# Side-chain changes in a minibinder for a streptococcal glutamine amidotransferase

This site on a Streptococcus glutamine amidotransferase posed a problem of mixed chemistry. Methionines, leucines and aromatic rings lay among aspartates, glutamates and serines, so a binder had to cover greasy surface without leaving buried polar groups short of partners. The candidate was a helical minibinder of 73 residues. Every structure here was predicted, and every binding outcome was computed from those structures rather than measured.

Target sequence: MKIALLIYPEFSLYEITPLTASLALQYNEKVDIIASQKKLHKSEDGFQVMPHYSIDEIDLTTYELILLTGTMDPFFAVNDVNLINTLSKISLEDTVVASISSSPLLLAKAGLLDTYKFTGGIYRNYFNSFTWLKESNYLPRLCTIDRNLITAIGSSKAVSLFTDSVLAKLHFINEFPELPSEEVSFTLEQNDYEQMIGEVRLLYPNIN

Starting binder: SRRKTFMTLLKALKPIFLLFDRGDPNSLKAAKAINKALRRFNKRLKAAGSEEEVEEAIAIVEREVREAYRRYL

Computed backbone of the complex, before any changes:
């Protein structure tokens, strides 16, 4: 099975390594670590990781599973035109995409969420700020499965639900976990949000 | 600097997403304390007139977040 893990500056390990450890150690599935550029990337908790490939060295559309881990700064990755253009070529009819925490923002920017229900570790405020991020398919849930799309918040419980959902989707385990229907979402107070989004627009003037 | 201030804000927000669903009262108390620390941080940044005041605001929020962890977790 061809499996990709996308990394970017300030990427998260703890959100994804329960899944990648299970794939590697329980099921002998190799995960290719892929980034926009083939250089050392620092995780949000200080690990230095060299990707196996840049996105220019491979054809991401040949992968059966694409994993997107979270990042402390999703707006850097959202502004990576080469990364976003590469993601835009993925068909969710042909490829399982699993995206945790802030990384569903990358899928939104790439146009992959237009007809798929999704969640994520994102603030509701974002739906008022970016033309490429639409609320109509957003579900305020810990973890959501819609066909080949699996998305989750980056909380401890949601990481477990996400891991098991991906393993079940790929038939490594027999049963999908029960996904809680309780609504969970996050909204910043308006003044705090305005300050944060102002910094985003100054750092990333082309973000919209 | 702008980048350092932005990364400080993002780092302080991350625990709220991590902690909220652990199901124990102490994690909820920690998340609430961190939210309050973030509100104070934003107020200090708005009032800051120098890089020294920005660095002080960063030091304060980092200390308050550590205290929230120590106190409740």
């Amino acid at each position: 099975m061809k499996i990709a893990l996308l990394i970017y500056p300030e990427f998260s390990l703890y959100e994804i390594t329960p899944l990648t450890a299970s794939l590697a150690l329980q099921y002998n599935e190799k995960v290719d670590i892929i980034a926009s550029q083939k250089k050392l990337h620092k995780s949000e908790d200080g690990f230095q990781v060299m990707p196996h490939y840049s996105i220019d060295e491979i054809d991401l559309t040949t992968y059966e599973l694409i994993l997107l881990t979270g990042t402390m700064d999703p707006f850097f990755a959202v502004n990576d035109v080469n990364l976003i253009n590469t993601l835009s070529k993925i068909s969710l009819e042909d490829t399982v995409v699993a995206s945790i925490s802030s990384s569903p923002l990358l899928l939104a920017k790439a146009g992959l969420l237009d007809t798929y229900k999704f969640t994520g570790g994102i603030y509701r405020n974002y739906f008022n700020s970016f033309t490429w991020l639409k609320e109509s398919n957003y579900l305020p849930r810990l973890c959501t499965i819609d066909r080949n799309l699996i998305t989750a918040i980056g909380s401890s419980k949601a990481v477990s639900l996400f891991t098991d959902s991906v393993l079940a989707k790929l038939h490594f385990i027999n049963e999908f976990p029960e996904l809680p229907s309780e609504e969970v979402s996050f909204t910043l107070e308006q003044n705090d949000y305005e300050q944060m989004i102002g910094e985003v627009r100054l750092l990333y003037p082309n973000i919209n | 600097s702008r980048r350092k201030t932005f990364m400080t804000l993002l780092k302080a927000l991350k625990p709220i997403f991590l902690l909220f669903d652990r199901g124990d009262p102490n994690s909820l108390k920690a998340a609430k304390a961190i939210n309050k620390a973030l509100r104070r941080f934003n107020k200090r940044l708005k009032a800051a007139g120098s890089e020294e005041e920005v660095e002080e605001a960063i030091a304060i929020v980092e200390r308050e977040v550590r205290e929230a962890y120590r106190r409740y977790l």

The binder's first helix supplied most of the starting interface. Its R2, R3 and K14 formed salt bridges with target acids, a nonpolar stripe ran from F6 through L10 to F20, and D21 hydrogen-bonded to target S155. From the second helix, N42 reached target D192 and Q195. Each trial was made on the best design so far, called the template, and compared with it.

## Trial 1: F17->G

With F17->G, the design ranked about level with the template. The binder's ring had rested against target G121, Y123 and F186, whereas glycine held no lasting contact. Several other packing contacts disappeared, but binder D21 gained a hydrogen bond to the backbone of target S156, which may have offset the losses. The change was not kept.

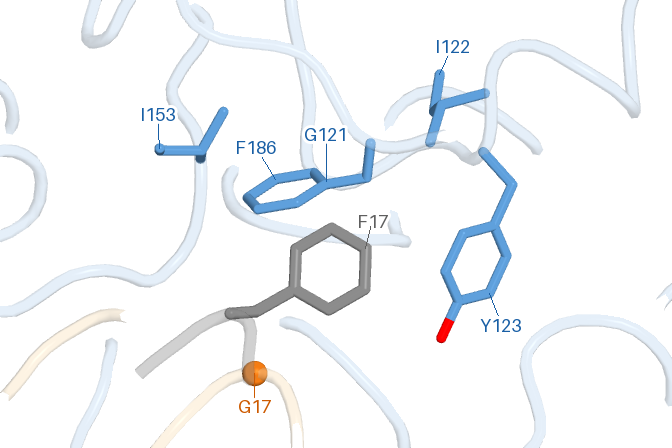
F17->G near target G121, Y123 and F186, with the old side chain in gray, the new one in orange and target residues in blue. Only one of the repeated predictions is pictured each time, with dashes for its possible hydrogen bonds; the discussion ignores those that don't recur across predictions.

## Trial 2: I16->V

I16->V left computed binding essentially unchanged. Shorter by one carbon, valine no longer reached target F186, and binder F20 drew away from target I153 and S155. These contacts seemed to contribute little, and the template stayed as it was.

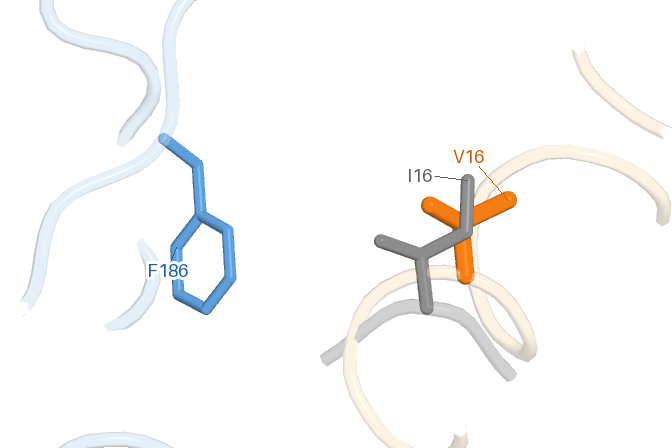
I16->V beside target F186.

## Trial 3: R3->T and K14->Y

Together, R3->T and K14->Y ranked lower and were dropped. Binder R3 had paired with target D73 and hydrogen-bonded to Y204, while binder K14 had lain against target Y14 and bridged to E15 and E44. The variant could not be placed reliably on the target, so its contacts were unknown. Removing positive charges that faced acids was a plausible cause, though neither change could be blamed alone.

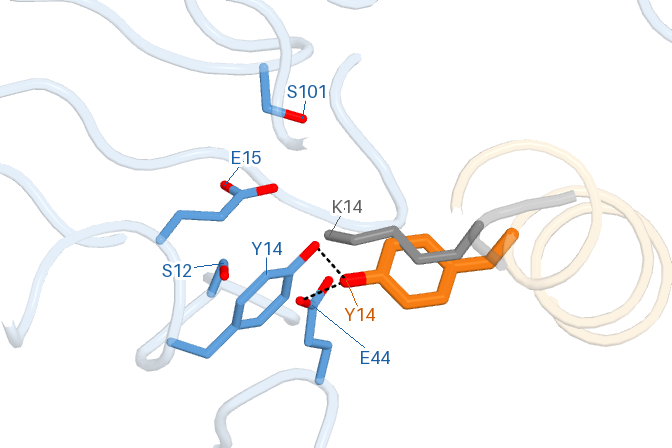
The binder's K14->Y among target Y14, E15 and E44.

## Trial 4: F17->V

The ranking hardly moved with F17->V. Like glycine before it, valine gave up the ring's contacts with target G121, Y123 and F186 and formed no steady ones of its own. This suggested that the starting design did not depend on an aromatic residue here. The template retained F17.

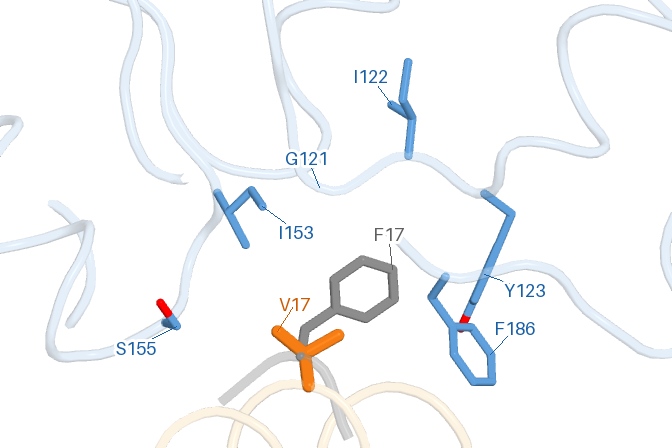
F17->V with target G121, Y123, I153 and F186.

## Trial 5: L10->Y

Computed binding went down with L10->Y. Leucine, in the middle of the binder's first helix, had nestled against target M72 and D73, and the tyrosine variant yielded no trustworthy binding geometry. A long, rigid ring tipped with a hydroxyl may have been too bulky for the space that leucine filled. L10 stayed.

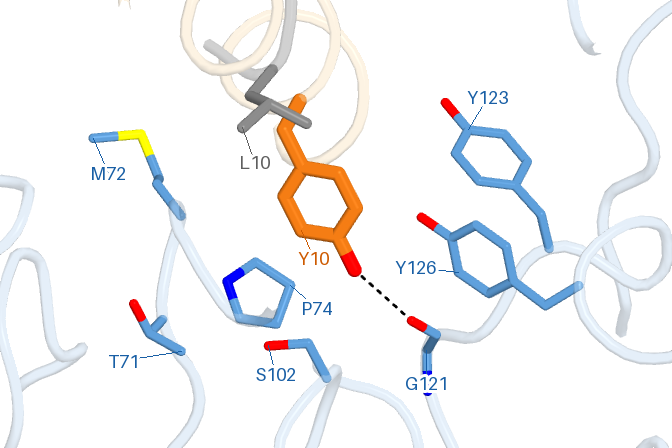
L10->Y surrounded by target T71, M72, P74 and Y123.

## Trial 6: K46->S

K46->S made no appreciable difference to the ranking and was not adopted. Both lysine and serine at this second-helix position only grazed target Q195. Unlike binder R3 and K14, this positive residue had no salt bridge with the target to lose.

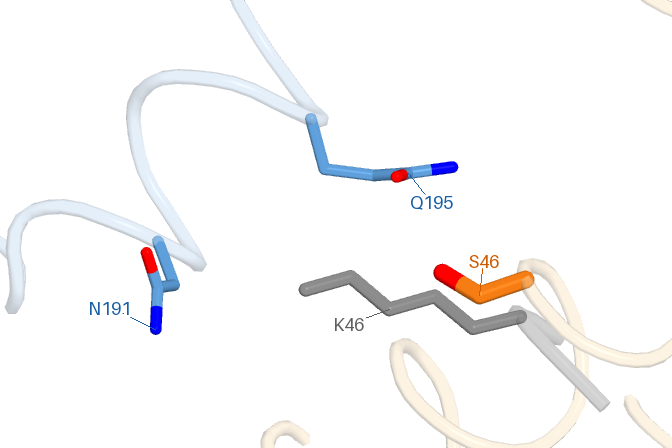
K46->S near target N191 and Q195.

## Trial 7: L10->D, I16->L and K46->V

The design carrying L10->D, I16->L and K46->V was expected to be a weaker binder, and it was set aside. Its position on the target was too uncertain for new contacts to be read. Binder positions 16 and 46 had tolerated other substitutions, which pointed suspicion at L10->D: it put a negative charge where leucine had touched target M72 and the acidic D73. The trial did not isolate that effect, however.

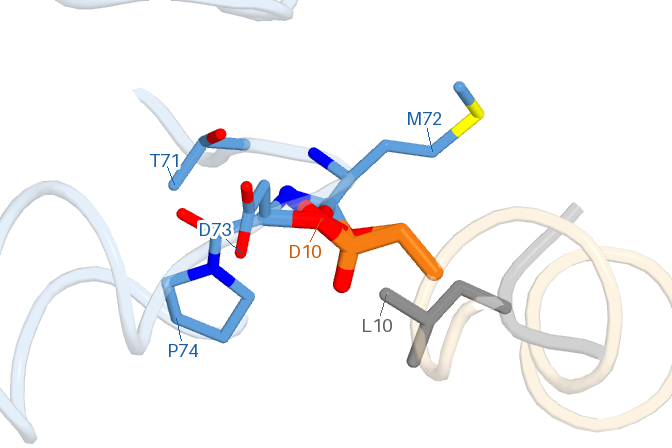
L10->D beside target T71, M72, D73 and P74.

## Trial 8: A12->V and F41->W

A12->V with F41->W ranked higher, and this design became the template. Neither position, one on each binder helix, held a steady target contact before or after. Elsewhere, binder D21 settled against target S155, while binder M7, I16 and F20 lost touch with target M72, F186 and L142, respectively. The larger side chains may have altered how the helices packed together, but the contacts did not explain the gain or assign it to either change.

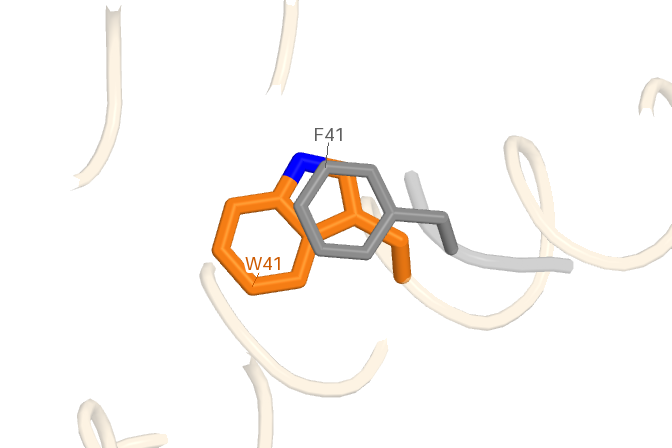
F41->W, with no target residue close enough to be drawn.

## Trial 9: F20->N

Computed binding went up sharply with F20->N, which was carried forward. In this template, binder F20 no longer had a steady partner on the target, and asparagine found none either. The only shift in contacts was the loss of the salt bridge from binder K14 to target E15, hardly an explanation for a large gain. One possibility was that a small polar residue suited this end of the first helix better than a hydrophobic ring with no target surface to cover.

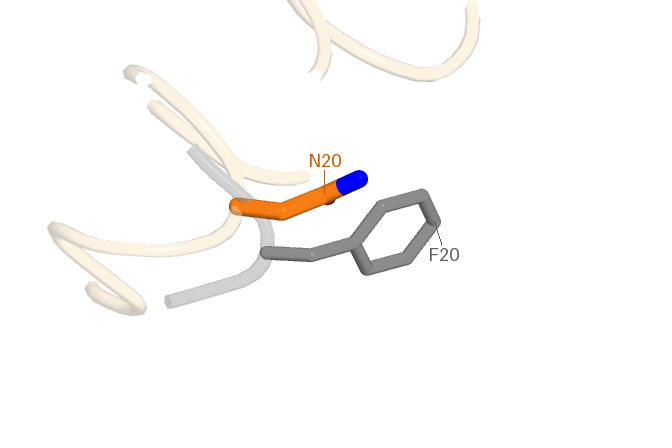
F20->N, with no target residue within drawing range.

## Trial 10: R3->H, F6->M and N42->Y

The combination of R3->H, F6->M and N42->Y ranked lower and was discarded. Histidine leaned on target L203 but lacked arginine's salt bridge to D73 and hydrogen bond to Y204. Methionine kept the phenylalanine's contacts with target V200 and L203, exchanging D73 for E199. Tyrosine spread across target N191, D192 and Q195 and still hydrogen-bonded to D192, although binder L38 lost contact with that residue. The added packing may have been poor compensation for a lost charge pair, but any of the changes could have contributed.

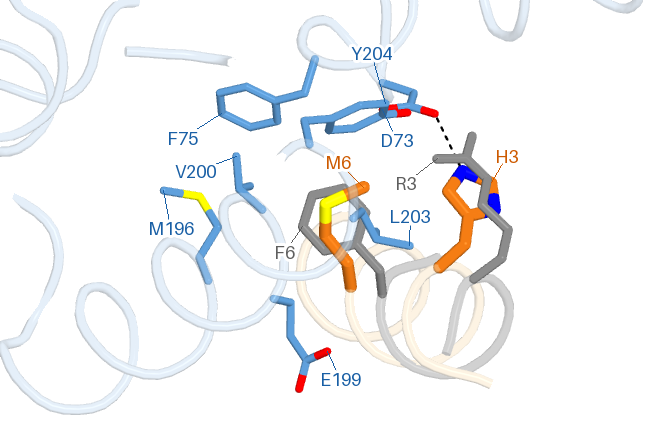
F6->M and R3->H with target D73, E199, V200, L203 and Y204.

## Trial 11: K32->E

After K32->E, computed binding stayed about the same. This second-helix position made no persistent target contact with either charge, which probably explained why an extra acid was tolerated despite the acidic site. The template kept lysine.

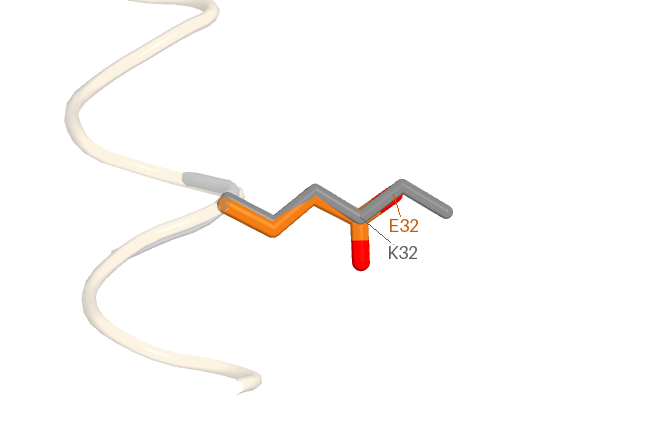
K32->E, with no target residue near enough to show.

## Trial 12: D21->Y and L45->Y

D21->Y and L45->Y gave a design expected to be a weaker binder, so neither was kept. Binder D21 had sat against target S155 and hydrogen-bonded to both the backbone and side chain of S156. Tyrosine instead lay along target I153, V184, S185 and F186, and binder F17 lost its contacts with target G154 and S155. At binder position 45, a marginal contact with target Q195 vanished. Losing the aspartate's hydrogen bonds seemed the likelier cause.

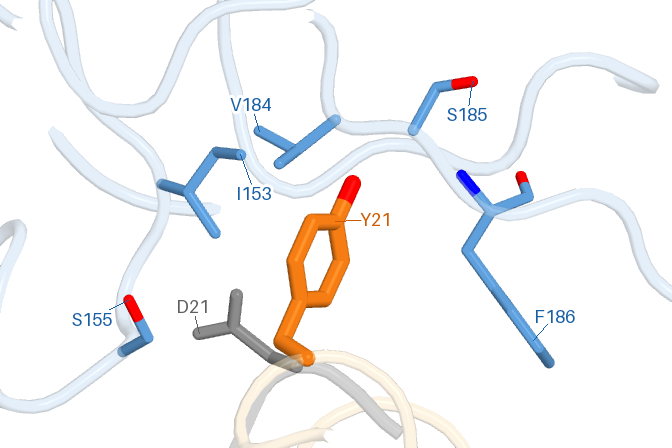
D21->Y near target I153, S155, V184 and F186, with the old binder laid onto the new pose.

## Trial 13: R2->V and D21->Y

Pairing R2->V with D21->Y sent computed binding down, leaving the template in place. Valine still touched target L203 but gave up arginine's salt bridge with E199 and its contact with L202. Tyrosine again traded the hydrogen bonds to target S156 for packing near I153 and F186. The repeated result suggested that this serine patch preferred a compact hydrogen-bond acceptor, although D21->Y was never tested alone.

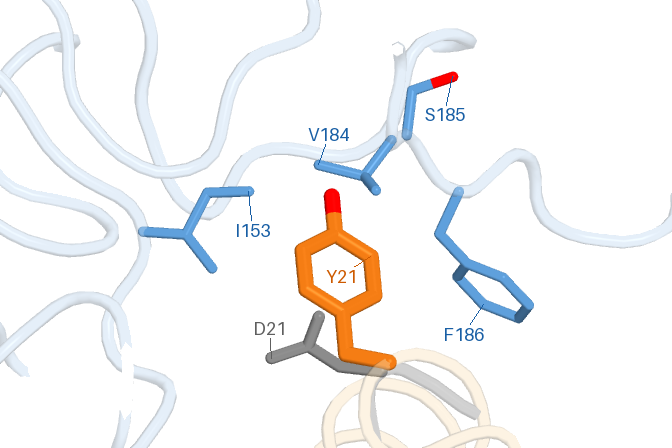
D21->Y beside target I153, V184, S185 and F186, with the old binder superimposed on the new pose.

## Trial 14: P25->E

The P25->E design ranked alongside the template and did not replace it. Neither residue, near the start of the binder's second helix, engaged the target steadily. Proline and glutamate are both common in the first turn of a helix, which may have made the exchange an easy one.

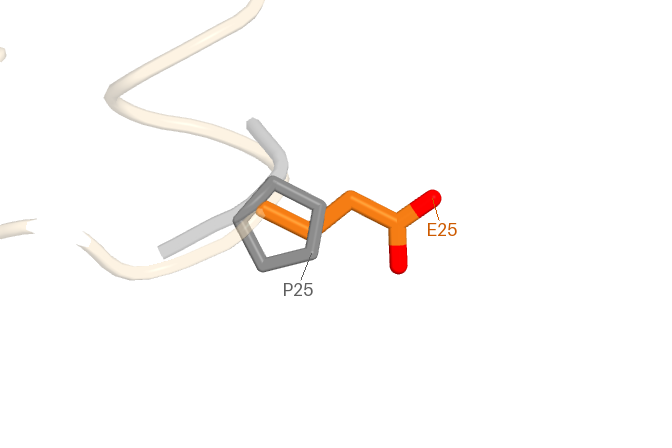
P25->E, with no target residue close enough to appear.

## Trial 15: R3->M, L10->I and F17->A

With R3->M, L10->I and F17->A, the design ranked far lower and was rejected. Methionine touched target L203 but could not reproduce arginine's polar links to D73 and Y204. Isoleucine kept target M72 and lost D73. Binder F17 had by now been covering target I153, G154, S155 and F186, whereas alanine merely brushed Y123, F186 and L188. Thinning the contacts all along the helix at once may explain the size of the drop. Alanine could not be singled out, especially since glycine and valine had been tolerated there in the starting design.

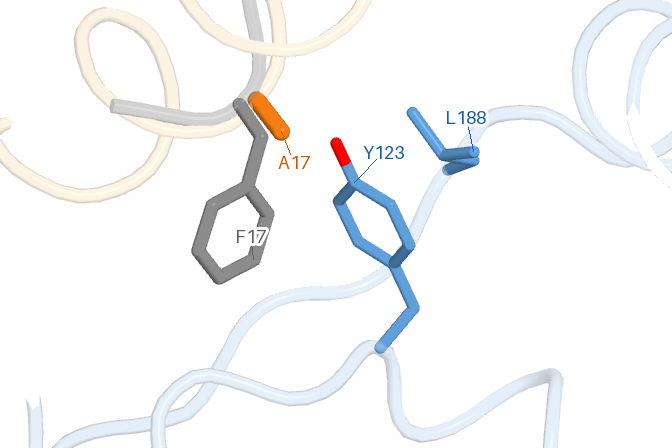
F17->A near target Y123 and L188, with the old binder overlaid on the new pose.

## Trial 16: P15->A

P15->A produced no clear shift in computed binding and was not retained at this point. Neither residue had a steady target contact, although binder F6 gained contact with target E199, M7 with target M72, and K14 recovered its salt bridge to target E15. Alanine generally suits the middle of a helix better than proline, which lacks a backbone NH, but neither that nor the extra contacts moved the ranking.

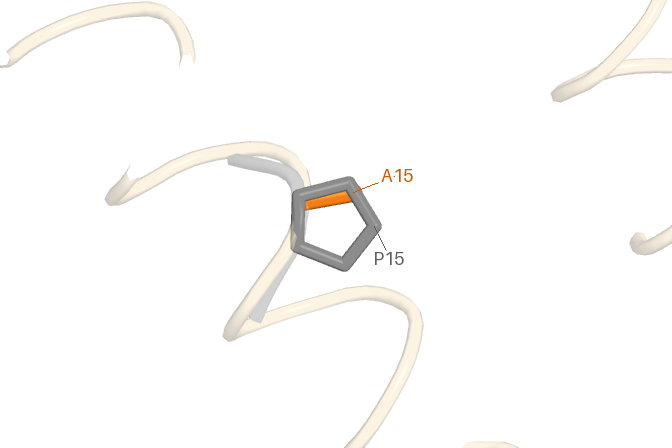
P15->A, with no target residue in drawing range.

## Trial 17: L10->N and K11->S

L10->N combined with K11->S ranked lower, and the template stood. Asparagine stayed against target M72 and hydrogen-bonded to its backbone, but lost leucine's contact with D73. Serine gave up only the lysine's faint touch on target M72. An amide must shed water to enter an interface, and the new hydrogen bond may not have repaid that cost, though a contribution from K11->S could not be excluded.

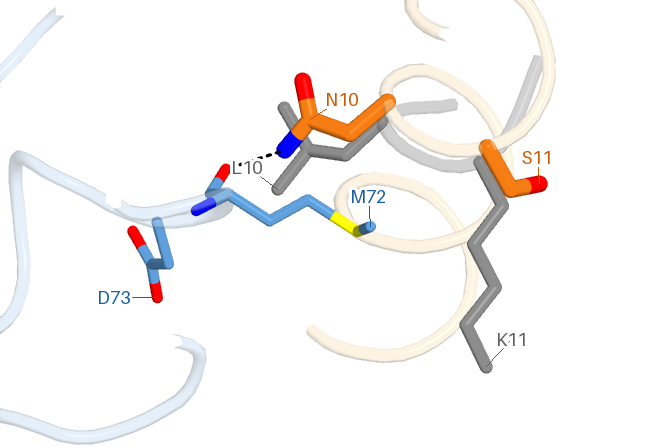
L10->N and K11->S beside target M72 and D73.

## Trial 18: P15->A, P25->E and W41->F

Computed binding went up when P15->A, P25->E and W41->F were made together, and all were kept. None of these binder positions contacted the target steadily before or after. Elsewhere, binder F6 reached target E199, K14 regained its salt bridge with target E15, and L45 settled against target Q195. P15->A and P25->E had each been neutral alone, and the return to F41 was never tried separately. The gain could therefore have come from that reversal or from a joint effect on the binder's fold.

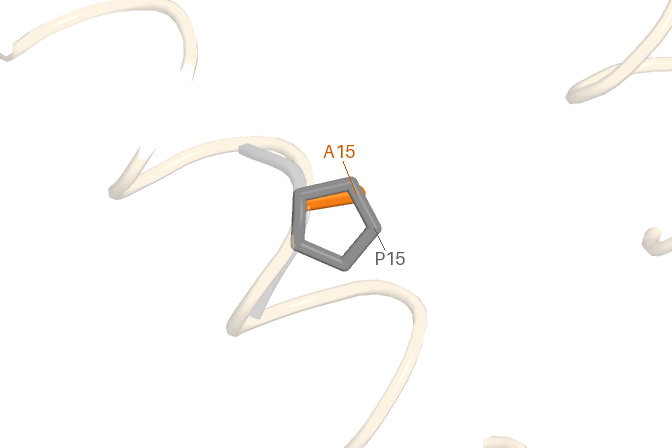
P15->A in the combined design, with no target residue near enough to be drawn.

## The resulting design

The design from trial 18 was the best overall. It ranked far higher than the starting binder, and its interface was predicted with confidence. Because position 41 had returned to phenylalanine, its net changes were A12->V, P15->A, F20->N and P25->E.

Final binder: SRRKTFMTLLKVLKAIFLLNDRGDENSLKAAKAINKALRRFNKRLKAAGSEEEVEEAIAIVEREVREAYRRYL

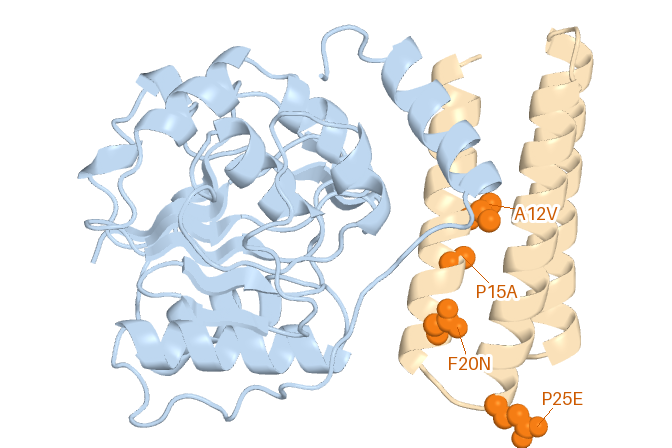
The whole final complex, with the target in pale blue, the binder in pale orange and the side chains that differ from the start as orange spheres.

## What this target wants from a binder

The predictions favored a helix with a nonpolar stripe flanked by long, positive side chains. Binder R2 paired with target E199, R3 with target D73, and K14 with target E15 and E44. Every design that replaced one of these basic residues ranked lower, though always in company with other changes, and the bridge to E15 could be lost in a design that ranked far higher.

Along the stripe, binder F6 covered target V200 and L203, L9 met target M196, L10 met target M72 and D73, and L13 met target Y123. The clearest preference was for leucine at position 10: tyrosine alone lowered computed binding, as did combinations containing aspartate, asparagine or isoleucine. Binder F17 lay over target I153 and F186, but had been dispensable in the starting design.

Beyond the stripe, the predictions favored a small acceptor, binder D21, facing target S155 and S156. The second helix added support around target D192 and Q195 through L38, L45, a salt bridge from R39 and a hydrogen bond from N42.

The predictions argued against trading salt bridges or the hydrogen bonds of binder D21 for more packing, and against bulky or polar residues at position 10. All the gains came from positions without steady target contacts, most clearly with asparagine in place of phenylalanine at position 20. The favored binder thus kept its main contact residues and differed in the helical framework that carried them.